The binder covered a surface of protein-N(pi)-phosphohistidine--D-fructose phosphotransferase from Gammaproteobacteria made up of one helix, the loop leading into it, a neighboring loop and part of a second helix. An 82-residue minibinder met this surface with its first and third helices. All structures were computed, and every statement about binding is a prediction from a modeled interface, not a measurement.

Target sequence: MKTNLNIVAVTACVTGVAHTYMAAEKLRKYCATYGHKIIVETQGVLGSEQHVDEEDIRNADVVIITSDINIAGAERFDVPCRLISISISDVMLNTEKLFRAIDKILNHPKGTRLDF

Starting binder, the initial lead: GSEREEERYKEFIREVIKGLVRRMLDLVDNGSDEEYEEFIEFVRDLREENVGGNEEYERRFRRELRAILEFAELLFEEARRR

Target residues are marked as such, and all others belong to the binder. Changes were discarded unless described as kept.

## Round 1

p.Tyr9Asn altered a residue with no lasting target contact. p.Glu64Asp shortened an acid that touched target Gly16 and hydrogen-bonded to the backbone of target Val17 and Ala18. The pair was expected to leave binding about unchanged. Asp64 retained these bonds, suggesting that either carboxylate could reach the start of the target helix.

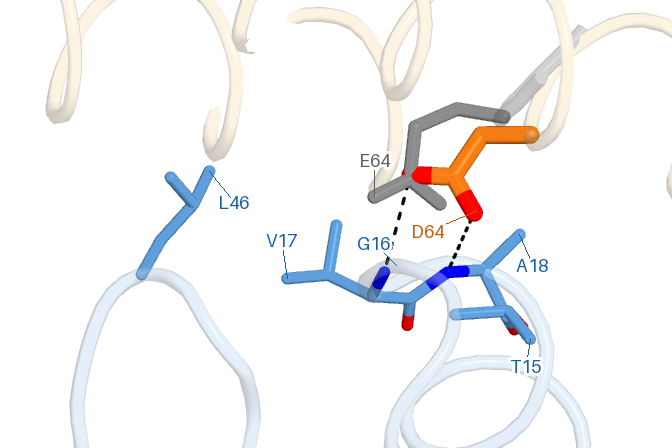
p.Glu64Asp beside target Gly16, Val17 and Ala18, with the old side chain gray, the new one orange and target residues blue. The close-ups each come from a single predicted structure, whose polar contacts are dashed; only those that persist from model to model count as bonds in the text.

## Round 2

p.Leu25Glu, p.Glu64Leu and p.Phe71Leu were combined. Leu25 had rested against target Glu25 and Lys29, Glu64 had bonded to the target backbone, and Phe71 had touched target His19, Met22, Met92 and Leu93. The modeled complex seemed far more loosely bound. No reliable placement emerged. Leucine's side chain cannot hydrogen-bond, a plausible liability at position 64.

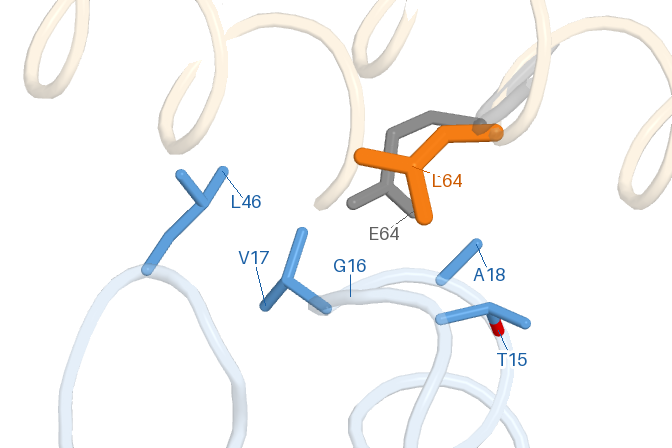
p.Glu64Leu, overlaid on the earlier design's pose, near target Gly16, Val17 and Ala18.

## Round 3

p.Ile17Ala trimmed a residue touching target Val17 and Ala18, p.Leu25Phe enlarged one beside target Glu25 and Lys29, and p.Glu64Ser replaced the backbone-bonding acid. Predicted binding dropped. Ser64 preserved the hydrogen bonds and Phe25 additionally reached target Met22, Lys26 and Met92, but Ala17 lost target Val17. Reduced hydrophobic bulk or the missing charge may have outweighed the wider contact.

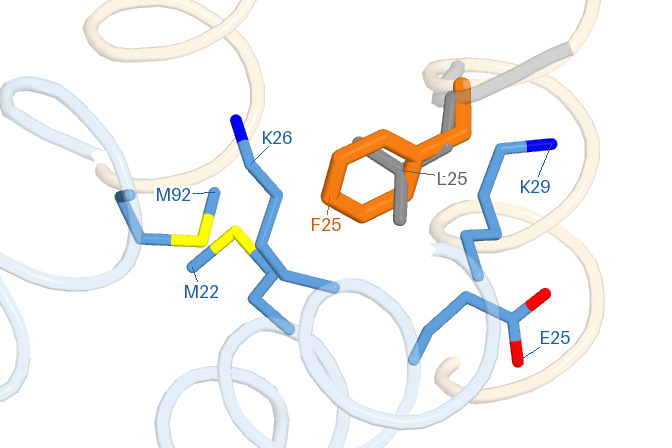
p.Leu25Phe among target Met22, Glu25, Lys26, Lys29 and Met92.

## Round 4

p.Arg14Leu, p.Leu25Phe and p.Glu64Leu were tested together. Arg14 had formed a salt bridge with target Glu49 and a hydrogen bond to the target Leu46 backbone, while Leu25 and Glu64 lay as before. According to the prediction, the binder became much worse at holding the target. Its position was uncertain, perhaps because polar anchors on both helices had been removed.

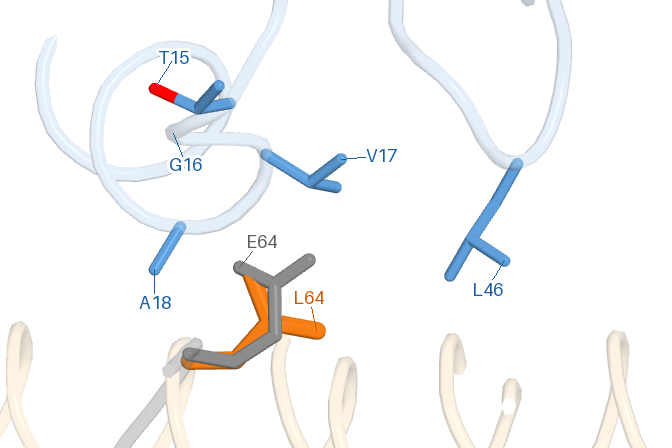
p.Glu64Leu near target Gly16, Val17 and Ala18.

## Round 5

p.Leu25Asp introduced an acid beside target Glu25 and Lys29, and p.Glu64Tyr put a ring at the backbone-bonding position. The variant was predicted to be a far weaker binder than the current lead. It could not be placed reliably. Asp25 may have repelled target Glu25, and tyrosine was possibly too long to bond as glutamate had.

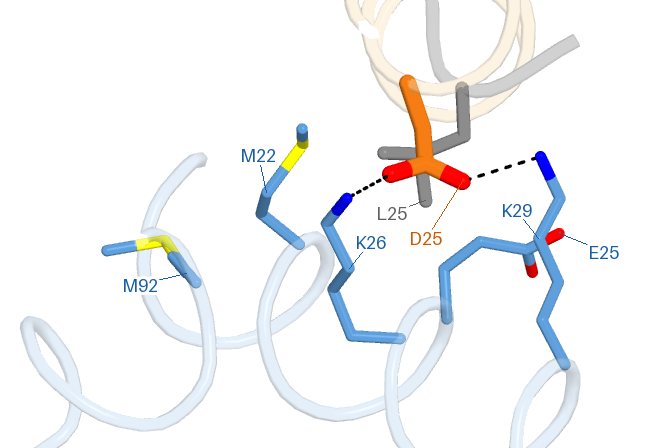
p.Leu25Asp near target Glu25, Lys26 and Lys29.

## Round 6

p.Lys18Val replaced a lysine that touched target Tyr21 and paired with target Glu49. p.Val21Phe enlarged a residue seated against target Tyr21 and Met22. Computed binding was severely impaired. The salt bridge vanished, and Phe21 left target Tyr21 for target Glu25 and Met92. Arg14 and Met24 also lost interactions, suggesting that the ring had displaced the first helix.

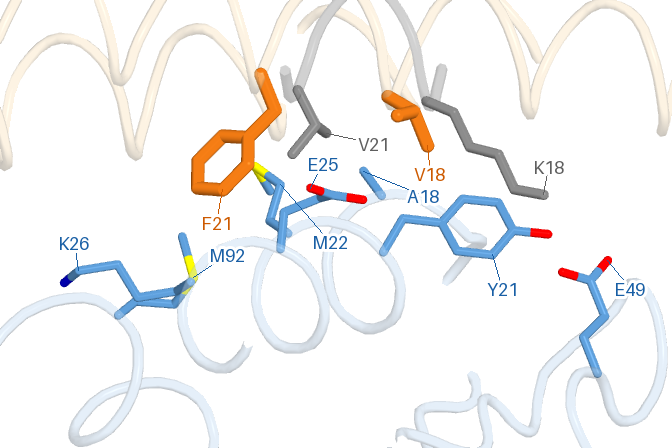
p.Val21Phe and p.Lys18Val with target Tyr21, Met22, Glu25, Glu49 and Met92.

## Round 7

p.Ile13Leu altered a contact with target Leu46, p.Val21Ala shrank one with target Tyr21 and Met22, and p.Glu64Gln neutralized the backbone-bonding acid. The set was expected to weaken binding greatly. No dependable arrangement was found. Glutamine resembles glutamate in shape, so charge may have mattered, although lost hydrophobic contact could also have been responsible.

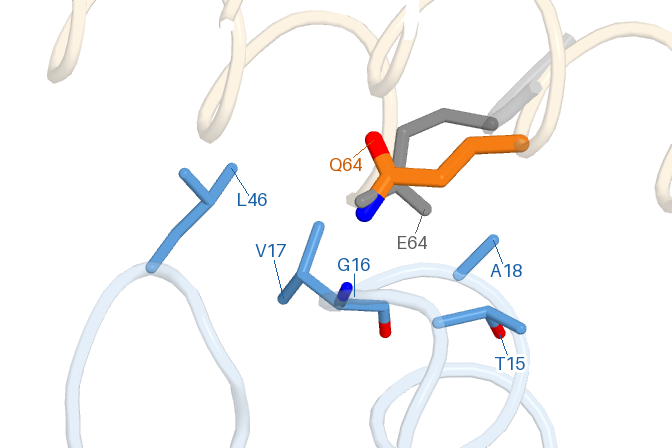
p.Glu64Gln, overlaid on the earlier design's pose, near target Gly16, Val17 and Ala18.

## Round 8

p.Gly52Leu altered a loop residue without lasting target contact. p.Arg60Gln replaced a residue that grazed target Val45 and Leu46, and p.Ile68Val one that grazed target Ala18 and Met22. The modeled complex seemed more tightly bound, and all three changes were kept in a new lead. Gln60 settled against target Leu46 and Val68 against target Met22. Shorter side chains may have let the third helix seat better, but no change was tested alone.

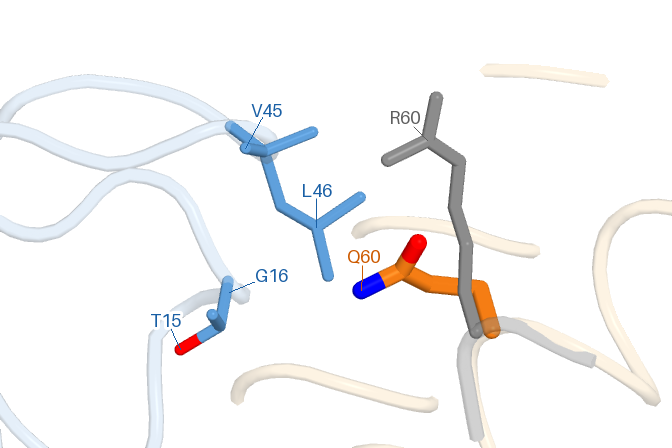
p.Arg60Gln beside target Val45 and Leu46.

## Round 9

p.Met24Val and p.Leu75Val shortened residues touching target Met22 and Leu93, respectively. Predicted binding fell. Neither valine maintained contact, and Phe71 also lost target Leu93. This hydrophobic patch apparently required longer side chains.

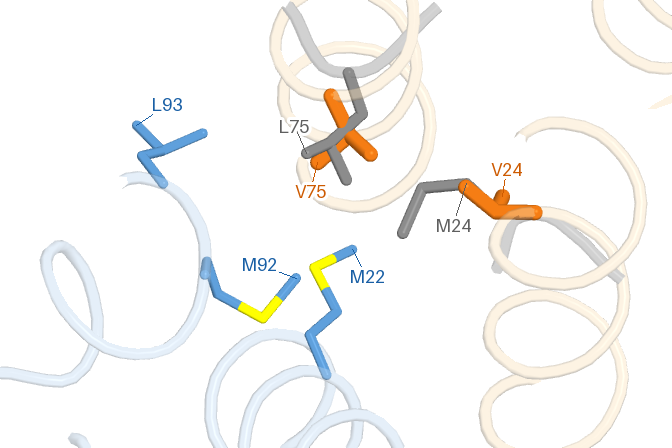
p.Leu75Val and p.Met24Val with target Met22, Met92 and Leu93.

## Round 10

p.Lys18Arg exchanged the base paired with target Glu49, p.Glu64Lys reversed the charge at the backbone-bonding position, and p.Leu75Met altered a contact with target Leu93. The model rated the binder much worse at holding the target. Its placement was unresolved. The start of a helix exposes backbone NH groups and carries partial positive charge, which probably disfavored Lys64.

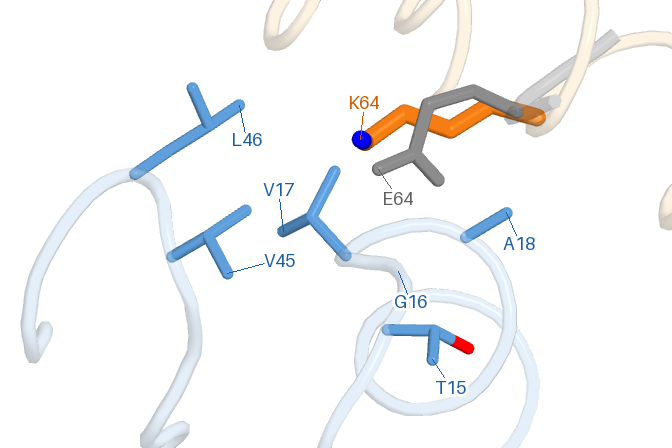
p.Glu64Lys near target Gly16, Val17 and Ala18.

## Round 11

p.Met24Trp enlarged the residue against target Met22, p.Leu25Val shortened the one against target Glu25, Lys26 and Lys29, and p.Glu64Arg replaced the backbone-bonding acid. The variant was computed to be a far weaker binder than the current lead. No convincing complex formed. Arginine, like lysine, cannot accept hydrogen bonds through its charged group, although crowding by tryptophan was another possible cause.

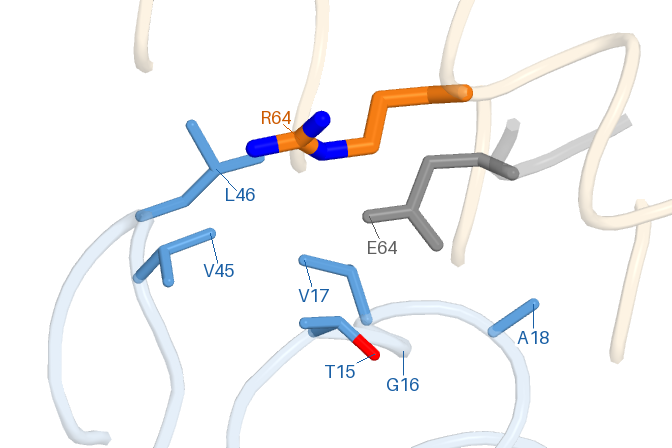
p.Glu64Arg near target Gly16, Val17 and Ala18.

## Round 12

p.Asp26Glu lengthened a residue that brushed target Lys29, p.Gly31Ala altered a loop residue with no persistent target contact, and p.Gln60Leu replaced one touching target Leu46. Predicted binding was heavily impaired. Glu26 and Leu60 kept those contacts, while Ile17 lost target Tyr21. These small differences did not explain so large a decline.

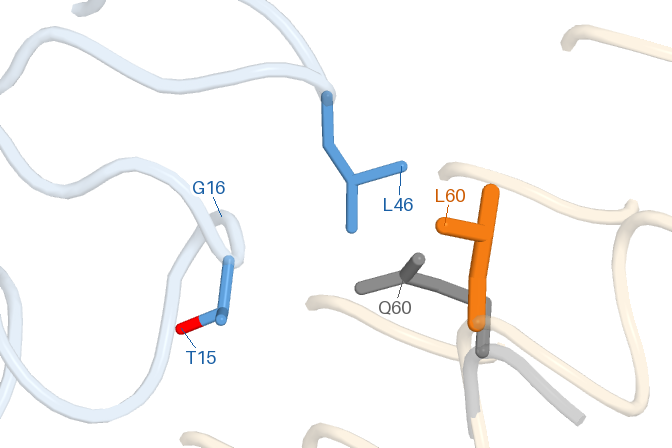
p.Gln60Leu near target Thr15, Gly16 and Leu46.

## Round 13

p.Arg22Lys and p.Gln60Leu altered contacts with target Glu25 and Leu46, respectively. p.Phe71Ser removed the ring spanning target His19, Met22, Met92 and Leu93. The set was expected to weaken binding. Lys22 and Leu60 retained their partners, but Ser71 reached only target Met22, and neighboring contacts also lapsed. Emptying this largely hydrophobic site was the likeliest cause.

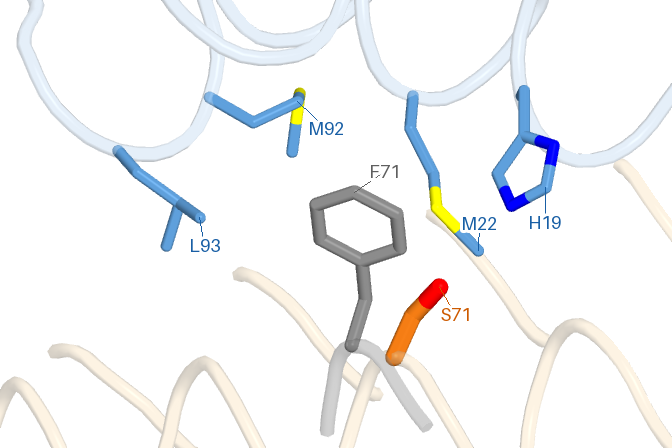
p.Phe71Ser with target His19, Met22, Met92 and Leu93.

## Round 14

p.Lys10Phe and p.Val68Phe placed rings at positions touching target Leu46 and Met22, respectively, while p.Glu64Ala removed the backbone-bonding carboxylate. The modeled complex seemed much more loosely bound. The binder found no well-defined position. Alanine could not replace the hydrogen bonds, and Phe68 may have been too bulky.

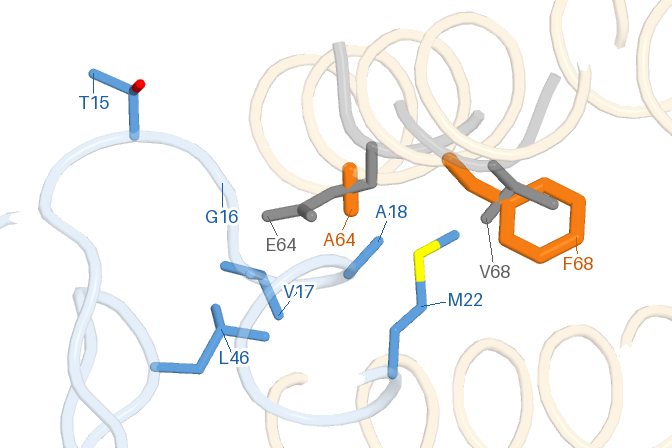
p.Glu64Ala and p.Val68Phe near target Val17, Ala18 and Met22.

## Round 15

p.Val21Phe enlarged the residue against target Tyr21, Met22 and Glu25, and p.Met24Gly removed a side chain touching target Met22. Predicted binding dropped sharply. Phe21 again traded target Tyr21 for target Met92, Gly24 made no lasting contact, and Ile17 and Leu25 each lost a partner. The repetition suggested that phenylalanine fitted poorly, though glycine may also have destabilized the helix.

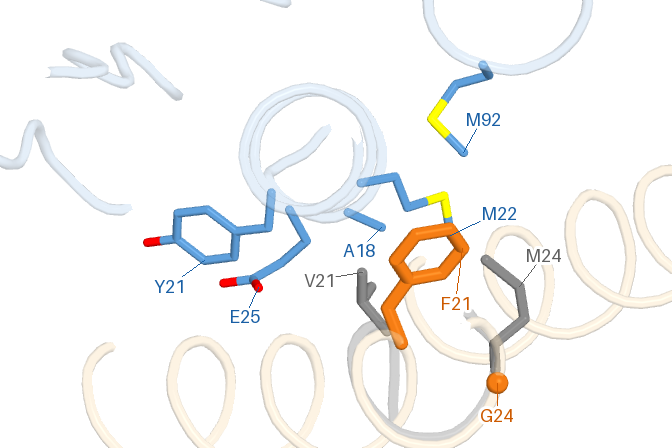
p.Val21Phe and p.Met24Gly with target Tyr21, Met22, Glu25 and Met92.

## Round 16

p.Lys18His replaced a salt-bridge partner of target Glu49, p.Val21Pro altered the residue against target Tyr21, Met22 and Glu25, and p.Phe71Leu replaced the ring spanning target His19, Met22, Met92 and Leu93. According to the prediction, the binder held the target far less well. His18 formed no salt bridge, Pro21 lost target Glu25, and Leu71 lost target His19. Proline may additionally have distorted the first helix.

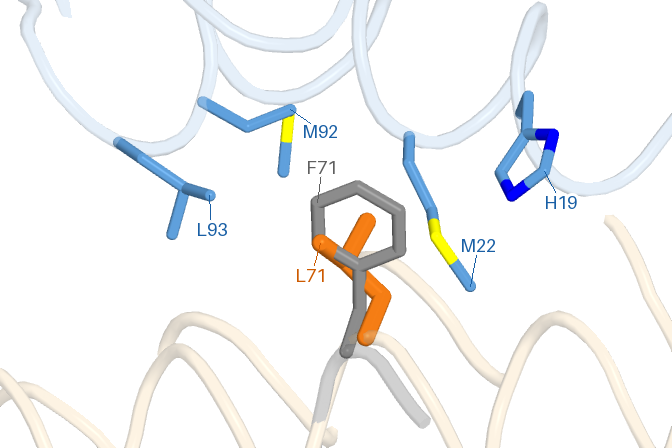
p.Phe71Leu with target His19, Met22, Met92 and Leu93.

## Round 17

p.Lys18Arg exchanged the base paired with target Glu49, while p.Met24Lys and p.Ala67Gln altered contacts with target Met22 and His19, respectively. The variant was predicted to bind about as well as the current lead. Arg18 preserved the salt bridge, and Lys24 still reached target Met22. New hydrogen bonds joined Arg18 to target Tyr21 and Gln67 to target Thr15 and the target His19 backbone. Val68 and Phe71 each lost a contact, possibly offsetting those gains.

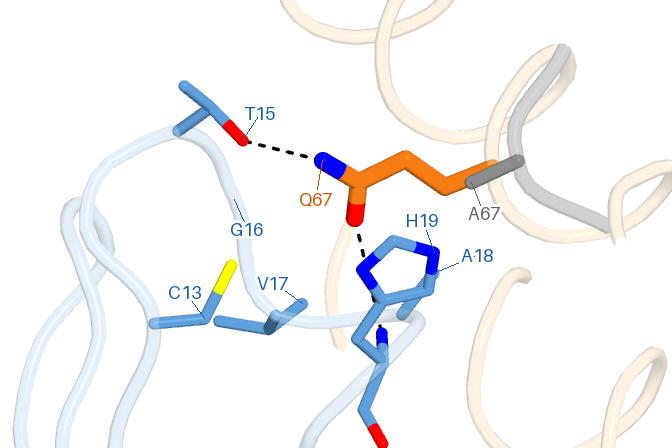
p.Ala67Gln near target Thr15, Ala18 and His19.

## Round 18

p.Glu64Met replaced the backbone-bonding acid, and p.Leu74Thr shortened a residue touching target Leu93. Computed binding was greatly impaired. Thr74 kept its contact, and Met64 lay against target Val17, Ala18, Tyr21 and Leu46 without hydrogen bonds. Nonpolar contact apparently could not substitute for satisfying the target's backbone NH groups.

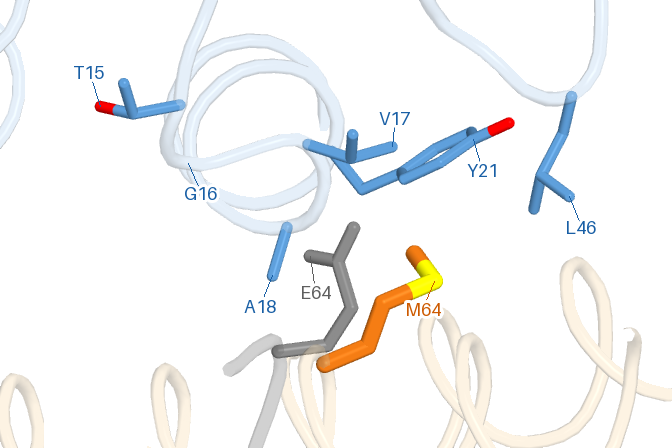
p.Glu64Met among target Val17, Ala18, Tyr21 and Leu46.

## Round 19

p.Glu64Asp shortened the backbone-bonding acid, and p.Ala67Asp added an acid at a position touching target His19. The pair was expected to strengthen binding, and both changes were kept. Asp64 maintained the backbone bonds, Asp67 lay against target His19, and Gln60 shifted from target Leu46 to target Val45. Extra negative charge may have suited the start of the target helix. p.Glu64Asp had appeared neutral in round 1, but with a different partner and background, so credit could not be assigned.

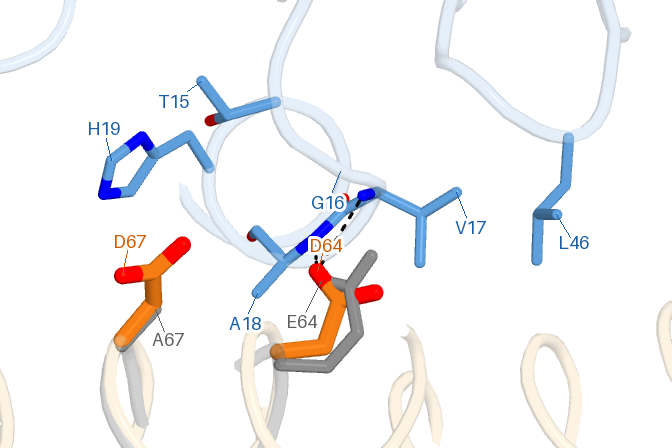
p.Glu64Asp and p.Ala67Asp with target Gly16, Val17, Ala18 and His19.

## The final design and the target's preferences

The best design carried p.Gly52Leu, p.Arg60Gln, p.Glu64Asp, p.Ala67Asp and p.Ile68Val. It was predicted to bind far better than the starting binder, with a confidently modeled interface.

Final binder: GSEREEERYKEFIREVIKGLVRRMLDLVDNGSDEEYEEFIEFVRDLREENVLGNEEYERQFRRDLRDVLEFAELLFEEARRR

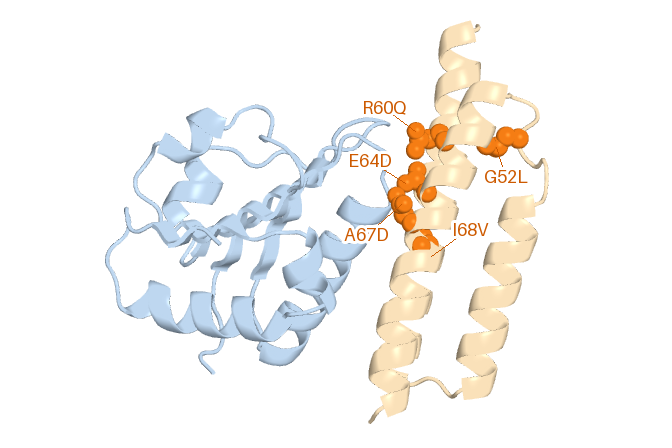
The whole final complex, with the target pale blue, the binder pale orange and side chains differing from the start as orange spheres.

The predictions favored aspartate or glutamate at binder position 64, accepting hydrogen bonds from the backbone of target Val17 and Ala18. Serine preserved the bonds in a design predicted to be weaker, and every other replacement accompanied a large predicted loss. In the final model, Gln60 and Arg63 bonded to the target Thr15 backbone, and Asp67 touched target His19.

Hydrophobic contact carried much of the rest. The predictions favored Ile17 against target Val17, Ala18 and Tyr21, and compact valines at positions 21 and 68 against target Met22. Position 24 needed enough length to reach that methionine, while Phe71, Leu74 and Leu75 covered the patch around target Met92 and Leu93. Along the first helix, the favored designs retained Leu25 and complementary charges: Arg14 and a base at position 18 for target Glu49, Arg22 for target Glu25, and Asp29 for target Lys29.

The predictions disfavored nonpolar or basic residues at position 64, phenylalanine or proline at 21, acids at 25, and shortening at 24, 71 or 75. Because changes were always tested in combination, each of these preferences remained an inference.